This site asks a binder to handle two kinds of chemistry at once. An exposed strand offers backbone hydrogen bonds and is flanked by hydrophobic side chains, while the rim is rich in acidic residues that are costly to bury without a partner. The target is a type II toxin-antitoxin system HicB family antitoxin from Gammaproteobacteria, and the binder is a 92-residue minibinder.

Target sequence: MDIQFPAVFEPQEPSGFFVRFVDIPEAITQGEDRIECEYNGAEVLSLILEEYFETEREIPRPSANVKNAHYIAPDAEIQAALLNRWAKNNLPSNGHVVIAPPPTTKECFTKAGQAMATG

Starting binder: EALEFLRLRKLRGRSRVRMRPKEDEDGNYAIVNLETEGGIRMRIYISVRNGRIKIKLISREPITDEEVFEEIREIMEELRREVREALEEEAQ

The two are predicted to dock like this:
Amino acid sequence: MDIQFPAVFEPQEPSGFFVRFVDIPEAITQGEDRIECEYNGAEVLSLILEEYFETEREIPRPSANVKNAHYIAPDAEIQAALLNRWAKNNLPSNGHVVIAPPPTTKECFTKAGQAMATG
Amino acid sequence: EALEFLRLRKLRGRSRVRMRPKEDEDGNYAIVNLETEGGIRMRIYISVRNGRIKIKLISREPITDEEVFEEIREIMEELRREVREALEEEAQ
């Protein structure tokens, strides 16, 4: 499944929901119903992550199993960039760790996404 | 265009507001740069399509306080109200 970040939908006056991200508080949007909130959430999430890449800031990993959260994926190009960035950050400093088996992008993506989405 | 009528009356009394409407593909969006008294800078993207209001907000400063989130919620609610009023004026 996709890389997804938990968002909280909070009631807003006079209708609809305020949408904020647990791990990325700088990105905020709104919507009238769940479908709109998820769509707008994906857009604003992609916007803030692009800024994180441009400013070379450390990108937080999505929190798992957040209660009452809606897990939202950014654009596919952003997801690919996240996987690449996080793979570099996980490389051993001295090369002690064995090189992982040759991954397929599909296989690697699926396992990570499913684990993140089943909260 | 509905966003031509957007005045941000209450927000201008509370914050520094710079708005640059754009005439892109639809001609129905605005970018608002806003700074609160507490120094929180934001870029706000406002668009209207088929009567539906879309507002996306990117804070330029870290948000660590729930009080700041509440202030942003109030700004969002006021923006939604003013955009809806602008849409109603255009429909007349």
């Amino acid at each position: 499944m996709d890389i997804q970040f938990p968002a909280v939908f909070e009631p807003q006056e006079p209708s609809g929901f305020f949408v904020r991200f647990v791990d990325i508080p700088e990105a905020i949007t709104q919507g009238e119903d769940r479908i709109e909130c998820e769509y707008n959430g994906a857009e604003v999430l992609s916007l803030i992550l692009e800024e994180y890449f441009e400013t070379e800031r450390e990108i937080p990993r999505p929190s798992a199993n957040v209660k009452n959260a809606h897990y939202i994926a950014p654009d596919a190009e952003i997801q690919a960039a996240l996987l690449n960035r996080w793979a570099k950050n996980n490389l051993p400093s001295n090369g002690h760790v064995v090189i992982a088996p040759p991954p397929t992008t599909k296989e690697c993506f699926t396992k990570a996404g499913q684990a993140m989405a089943t909260g | 265009e509905a966003l031509e009528f957007l005045r941000l009356r209450k927000l201008r009394g509370r914050s520094r507001v710079r708005m640059r409407p754009k005439e892109d593909e639809d001609g129905n969006y605005a970018i608002v740069n806003l700074e609160t008294e507490g120094g929180i800078r934001m870029r706000i993207y406002i668009s209207v399509r088929n009567g539906r209001i879309k507002i996306k907000l990117i804070s330029r400063e870290p948000i660590t306080d729930e009080e700041v989130f509440e202030e942003i919620r109030e700004i969002m609610e006021e923006l939604r109200r003013e955009v809806r009023e602008a849409l109603e004026e255009e429909a007349q």

All structures and binding changes here are computed predictions rather than observations. Each design mutates the reference, meaning the best binder so far, which is initially the starting sequence. Residues belong to the binder unless marked as the target's.

## Design 1: Y45→K + F69→L

Y45, on strand 3, rests against target L47, and F69, on helix 2, covers target R20, P25 and I28. The variant has much lower predicted target affinity than the reference. No reliable bound arrangement emerges. Two aromatic contacts are removed together, so either could be responsible.

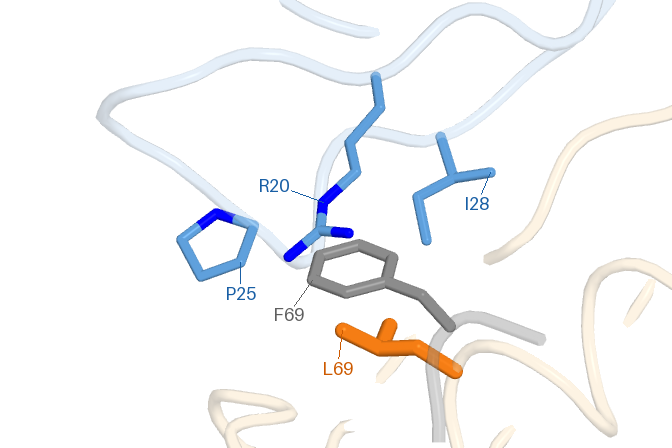
F69→L near target R20, P25 and I28, with the old side chain gray, the new one orange and target residues blue. Each close-up shows one of several predicted models, with close polar atoms joined by dashes; the text follows the consensus of the predictions, so the two can differ.

## Design 2: K56→V + F69→I

K56, on strand 4, lies along target E43, V44 and L47 and forms a salt bridge with that glutamate. F69 covers target R20, P25 and I28. Predicted affinity after these mutations is greatly reduced. V56 reaches only target V44, and I69 just grazes target R20. These short, β-branched side chains probably fit the two surfaces poorly.

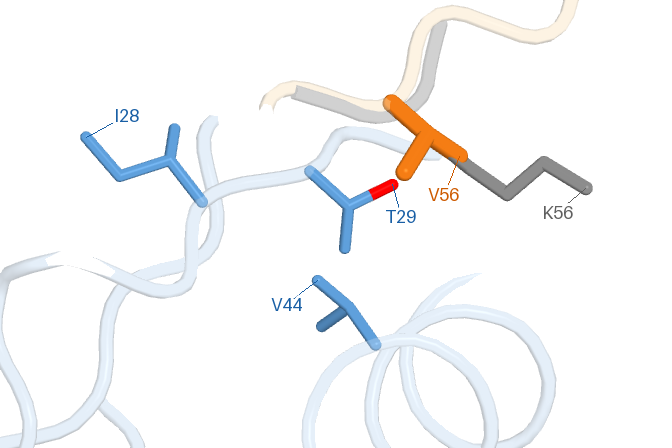
K56→V near target I28, T29 and V44, with the old binder overlaid on the new pose.

## Design 3: K56→I + R73→P

K56 bridges to target E43, while R73, on helix 2, pairs with target E10 and leans on target F18. The computed binding call is a large loss. Both new residues keep the packing, but both salt bridges disappear. Proline also lacks the amide hydrogen a helix needs, so it may distort helix 2.

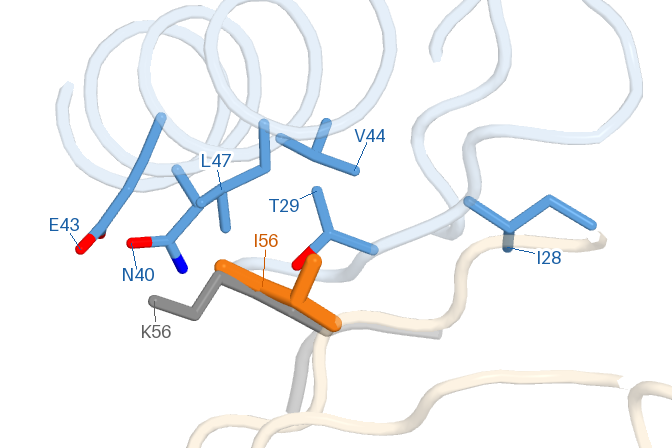
K56→I near target E43, V44 and L47.

## Design 4: L57→V + S59→E + I63→M + F69→M

L57 and S59, on strand 4, pair with the backbone of target I28 and E26, respectively. Loop residue I63 and helix residue F69 both touch target P25. This variant is predicted to bind far more weakly than the reference. V57 keeps its pairing and M69 meets target F18, R20 and I28, but M63 hardly reaches target P25 and E59 loses contact. Repulsion between E59 and target E26 is one plausible cause.

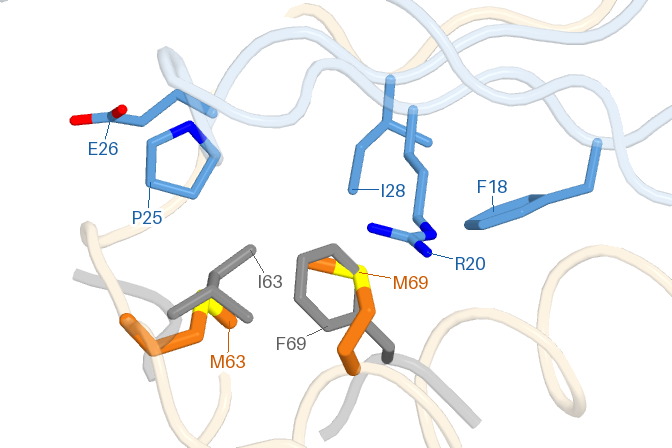
F69→M + I63→M near target F18, R20, P25 and I28.

## Design 5: I58→L + I72→V

I58, on strand 4, sits against target A27 and I48, and I72, on helix 2, against target F18 and I28. Modelled affinity after the pair drops sharply. The binder has no dependable placement. Both mutations preserve hydrophobicity, which suggests that shape matters at one or both positions.

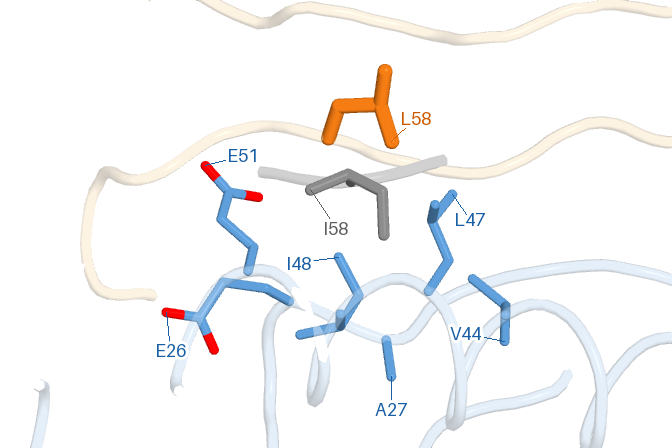
I58→L near target A27, V44, L47 and I48.

## Design 6: I55→L + M76→I

I55, on strand 4, makes a backbone hydrogen bond to target T29. M76, on helix 2, lies across target F18, T29 and Q30. The predicted binding call is a heavy loss. With no trustworthy pose, the cause is uncertain, although isoleucine may lack methionine's reach from the helix.

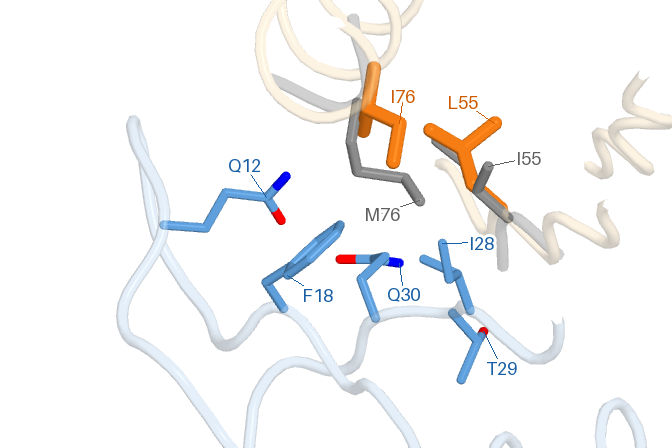
M76→I + I55→L near target F18, T29 and Q30.

## Design 7: N33→D + R41→E + K56→L + F69→L

N33 and R41, on strands 2 and 3, have no lasting target contact. K56 lies on target E43, V44 and L47, and F69 on target R20, P25 and I28. The variant has higher predicted affinity and becomes the reference, with all four mutations carried forward.

The binder shifts, bringing R43 against target F109, which D33 and E41 also brush. L56 touches target E43 and V44 without a salt bridge, and L69 retains only target R20. These contacts do not clearly explain the gain. Leucine at 69 is evidently acceptable here, which casts suspicion on Y45→K in design 1.

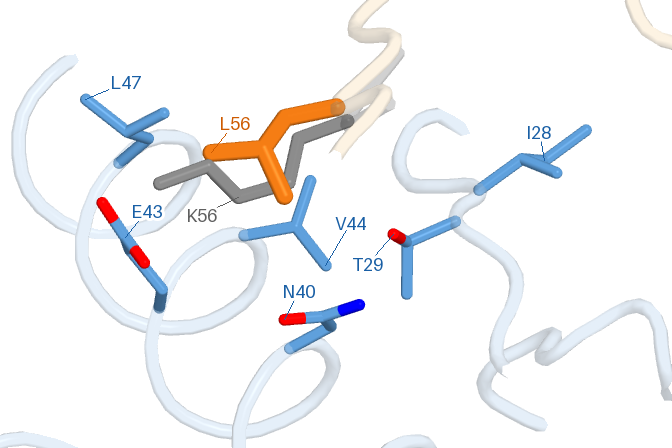
K56→L near target E43, V44 and L47, with the old binder overlaid on the new pose.

## Design 8: R52→H + L57→D

R52, on strand 4, now only skims target E36, while L57 both pairs with and rests on target I28. Predicted affinity after these mutations is strongly reduced. No convincing complex forms. Aspartate is a poor strand former and would put a charge against a hydrophobic neighbor, making it the likelier cause.

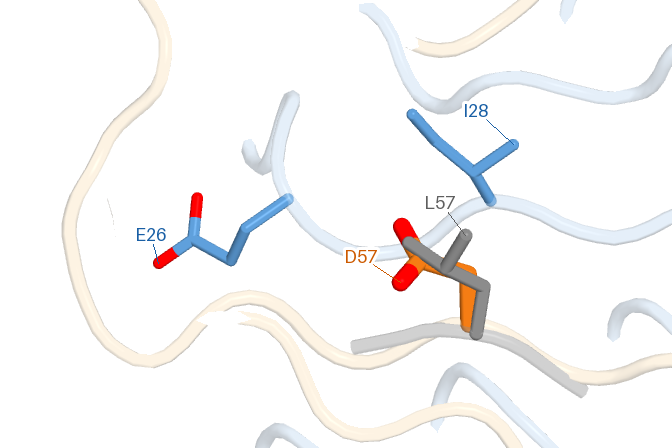
L57→D near target E26 and I28.

## Design 9: I55→M + L56→T + I63→E + L69→Y

I55 bonds to target T29, L56 touches target E43 and V44, I63 grazes target P25, E26 and I28, and L69 meets target R20. The computed binding call is a loss. In a shifted pose, M55 adds packing on target Q30, and T56 and Y69 hydrogen-bond to target T29 and E10, respectively. E63 loses contact, and R43 leaves target F109. The new polar bonds may not repay the lost packing.

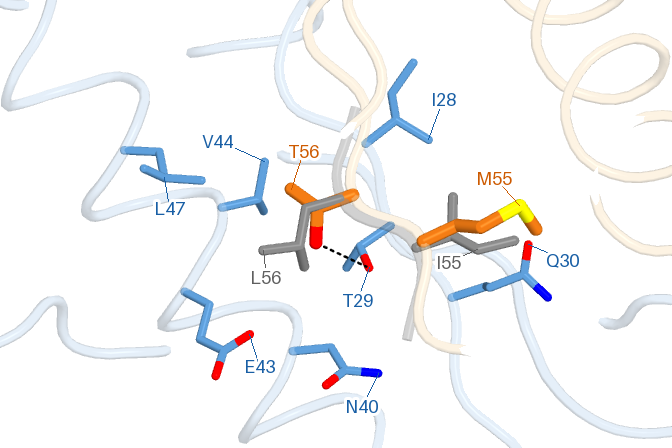
L56→T + I55→M near target T29, Q30 and V44.

## Design 10: D33→L + R52→K + L56→V + R60→M

D33 brushes target F109, and loop residue R60 packs against it. R52 skims target E36, and L56 touches target E43 and V44. The variant falls far below the reference in predicted affinity. The binder moves, L33 and K52 lose contact, V56 keeps only target V44, and M60 just reaches target E51. R43 also leaves target F109, so uncovering that ring may contribute.

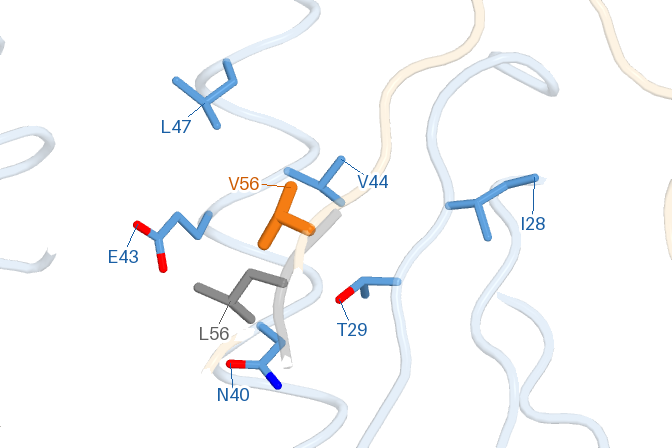
L56→V near target E43, V44 and L47.

## Design 11: L57→G + S59→A

L57 and S59 pair with the backbone of target I28 and E26, and the leucine also packs on its partner. Expected affinity after the two mutations is reduced. Both pairings survive a shift in pose, and A59 gains packing on target E26. Glycine, however, has no side chain to cover target I28 and probably loosens the strand.

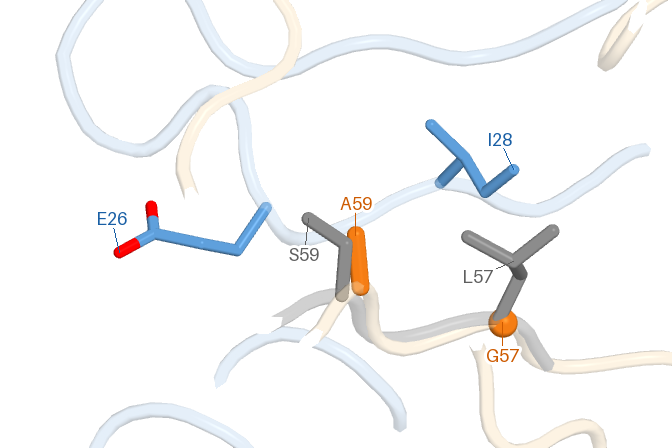
L57→G + S59→A near target E26 and I28.

## Design 12: E23→I + L56→I + L57→Y + T64→A

E23, on strand 1, has no persistent target contact, and T64, in the loop, grazes target P25. L56 touches target E43 and V44, and L57 target I28. The modelled binding call is a large loss. I56 and Y57 keep the same partners, I23 stays clear and A64 loses contact. The pose moves, taking P62 off target P25 and R43 off target F109, perhaps to accommodate the altered strand side chains.

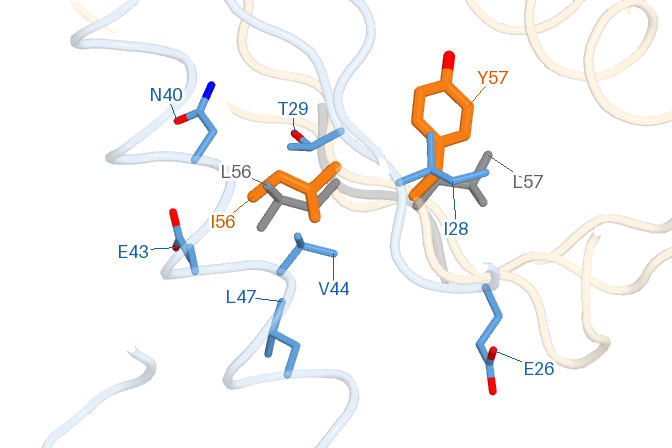
L56→I + L57→Y near target I28, E43 and V44.

## Design 13: L56→M + P62→V

L56 lies on target E43 and V44, and loop residue P62 on target P25 and E26. This variant has far lower computed affinity than the reference. M56 additionally reaches target L47, but V62 makes only glancing contacts, and the shifted binder loses packing at R43, L57 and L69. Proline may have been holding the loop in a useful shape.

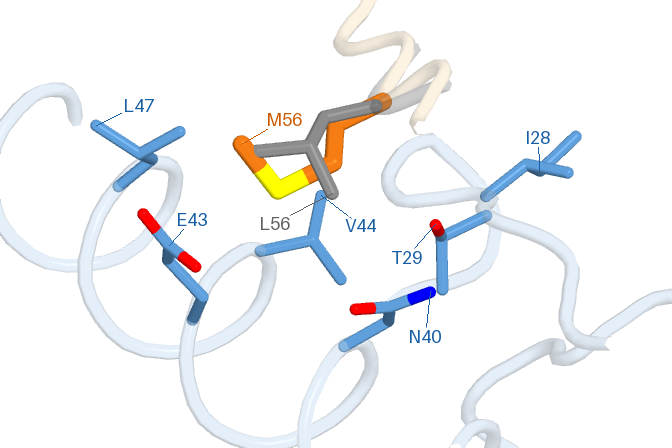
L56→M near target E43, V44 and L47.

## Design 14: S59→A + M76→F

S59 pairs with the backbone of target E26, and M76 spans target F18, I28, T29 and Q30. Predicted affinity after these mutations is improved, and both enter the reference.

A59 keeps the pairing and adds packing, while F76 covers the same four residues as methionine. I63 gains a backbone bond with target P25, and R52 a salt bridge with target D33. A rigid aromatic ring plausibly fills this patch better, although the effects of the two mutations cannot be separated.

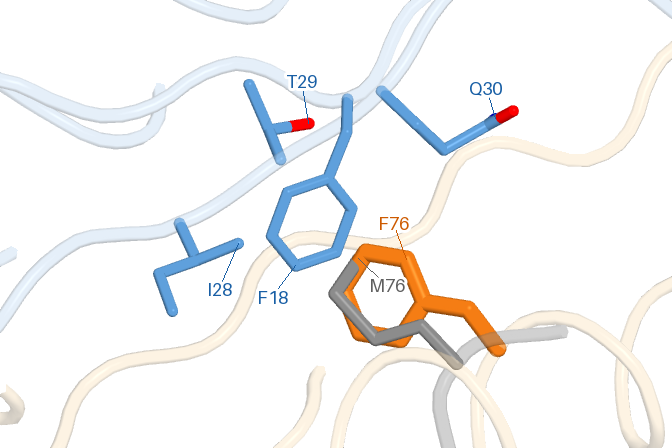
M76→F near target F18, I28, T29 and Q30.

## Design 15: R18→G + I72→Q

R18, on strand 1, makes no lasting target contact, while I72 rests on target F18 and I28. The predicted binding call is a loss. G18 stays clear of the target. In a shifted pose, Q72 keeps target I28 but leaves target F18 and bonds to the backbone of target E26. An amide probably suits this nonpolar patch less well, and glycine may weaken strand 1.

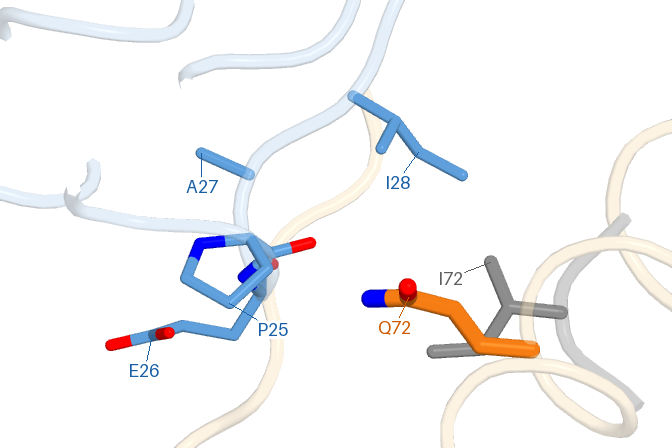
I72→Q near target E26 and I28, with the old binder overlaid on the new pose.

## Design 16: R43→K + I55→Y

R43, on strand 3, lies against target F109, and I55 bonds to target T29 and touches target Q30. The variant's predicted affinity is much lower than the reference's. K43 loses contact. Y55 keeps both interactions, but the pose moves and I53 loses its backbone bond to target Q30. Tyrosine may crowd the strand, and lysine lacks arginine's flat group for covering a ring.

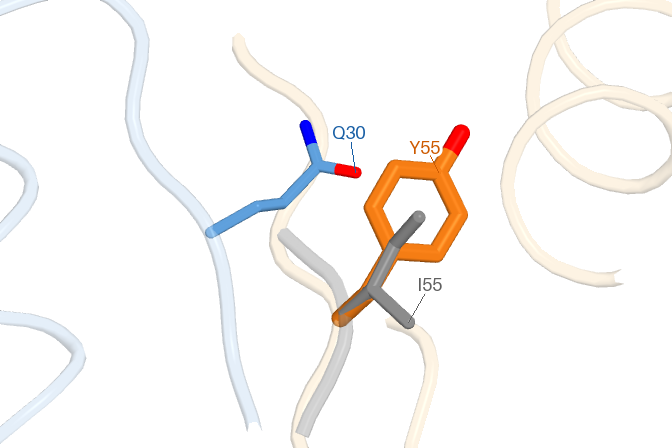
I55→Y near target Q30.

## Design 17: R43→G + L57→Q

R43 covers target F109, and L57 covers target I28. Computed affinity after the pair is greatly reduced. G43 touches nothing on the target, while Q57 keeps its pairing and packing. The binder shifts, and L56 comes away from target N40 and L47. Both the missing arginine and a polar group beside target I28 could contribute.

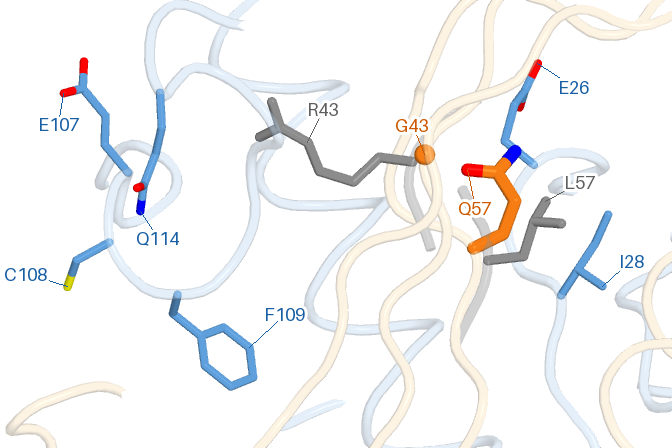
L57→Q + R43→G near target I28 and F109.

## Design 18: P21→L + R73→K

P21, on strand 1, has no steady partner on the target. R73 pairs with target E10 and leans on target F18, but also sits near the like-charged target R20. The modelled binding call is a gain, and both mutations are kept.

K73 preserves the salt bridge and packing without the close approach to target R20. L21 makes no contact itself, but nearby K22 and D24 now pair with target E107 and K106, respectively. Relieved repulsion may help, as may freeing strand 1 from proline.

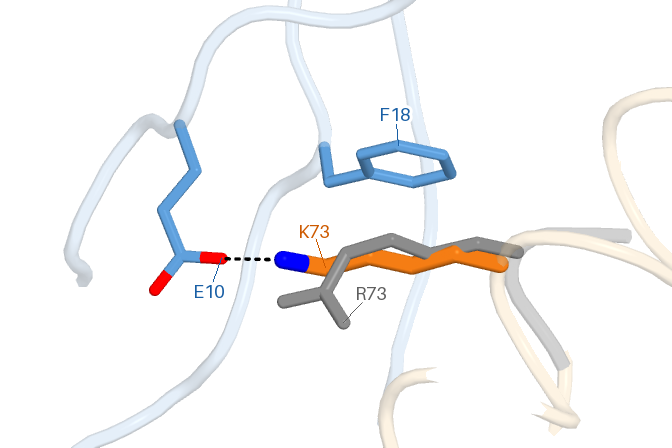
R73→K near target E10 and F18.

## What the target wants

Design 18 is the best overall, with a confidently modelled interface and far stronger predicted binding than the start. It carries P21→L + N33→D + R41→E + K56→L + S59→A + F69→L + R73→K + M76→F.

Final binder: EALEFLRLRKLRGRSRVRMRLKEDEDGNYAIVDLETEGGIEMRIYISVRNGRIKILLIAREPITDEEVLEEIKEIFEELRREVREALEEEAQ

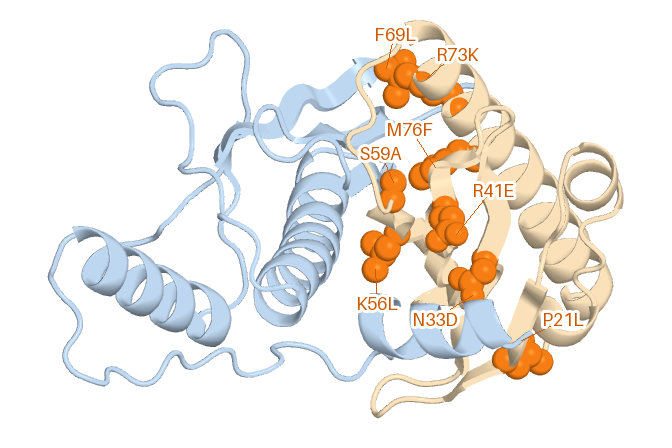
The final complex, with the target pale blue, the binder pale orange and side chains that differ from the start as orange spheres.

The predictions favor a binder strand whose positions 53, 55, 57 and 59 make backbone bonds along target Q30 to E26. Its side chains are mostly hydrophobic: I55, L57 on target I28, a small A59, and L56 and I58 against the target helix bearing V44, L47 and I48. From helix 2, I72 and a large nonpolar residue at 76, such as phenylalanine, cover the patch around target I28 and F18.

At the rim, the predictions favor complementary charges: R52 with target D33 and E36, K54 with target E43, K73 with target E10, and R80 with target E32. The target's K106, E107 and F109 offer a further surface for K22, D24, Y45, R43 and R60.

Every design changes several residues, so single-position rules remain inferences. The predictions argue against β-branched residues at 56, replacing L57 or R43, polar residues at 72, acids at 59 or 63, and proline in helix 2.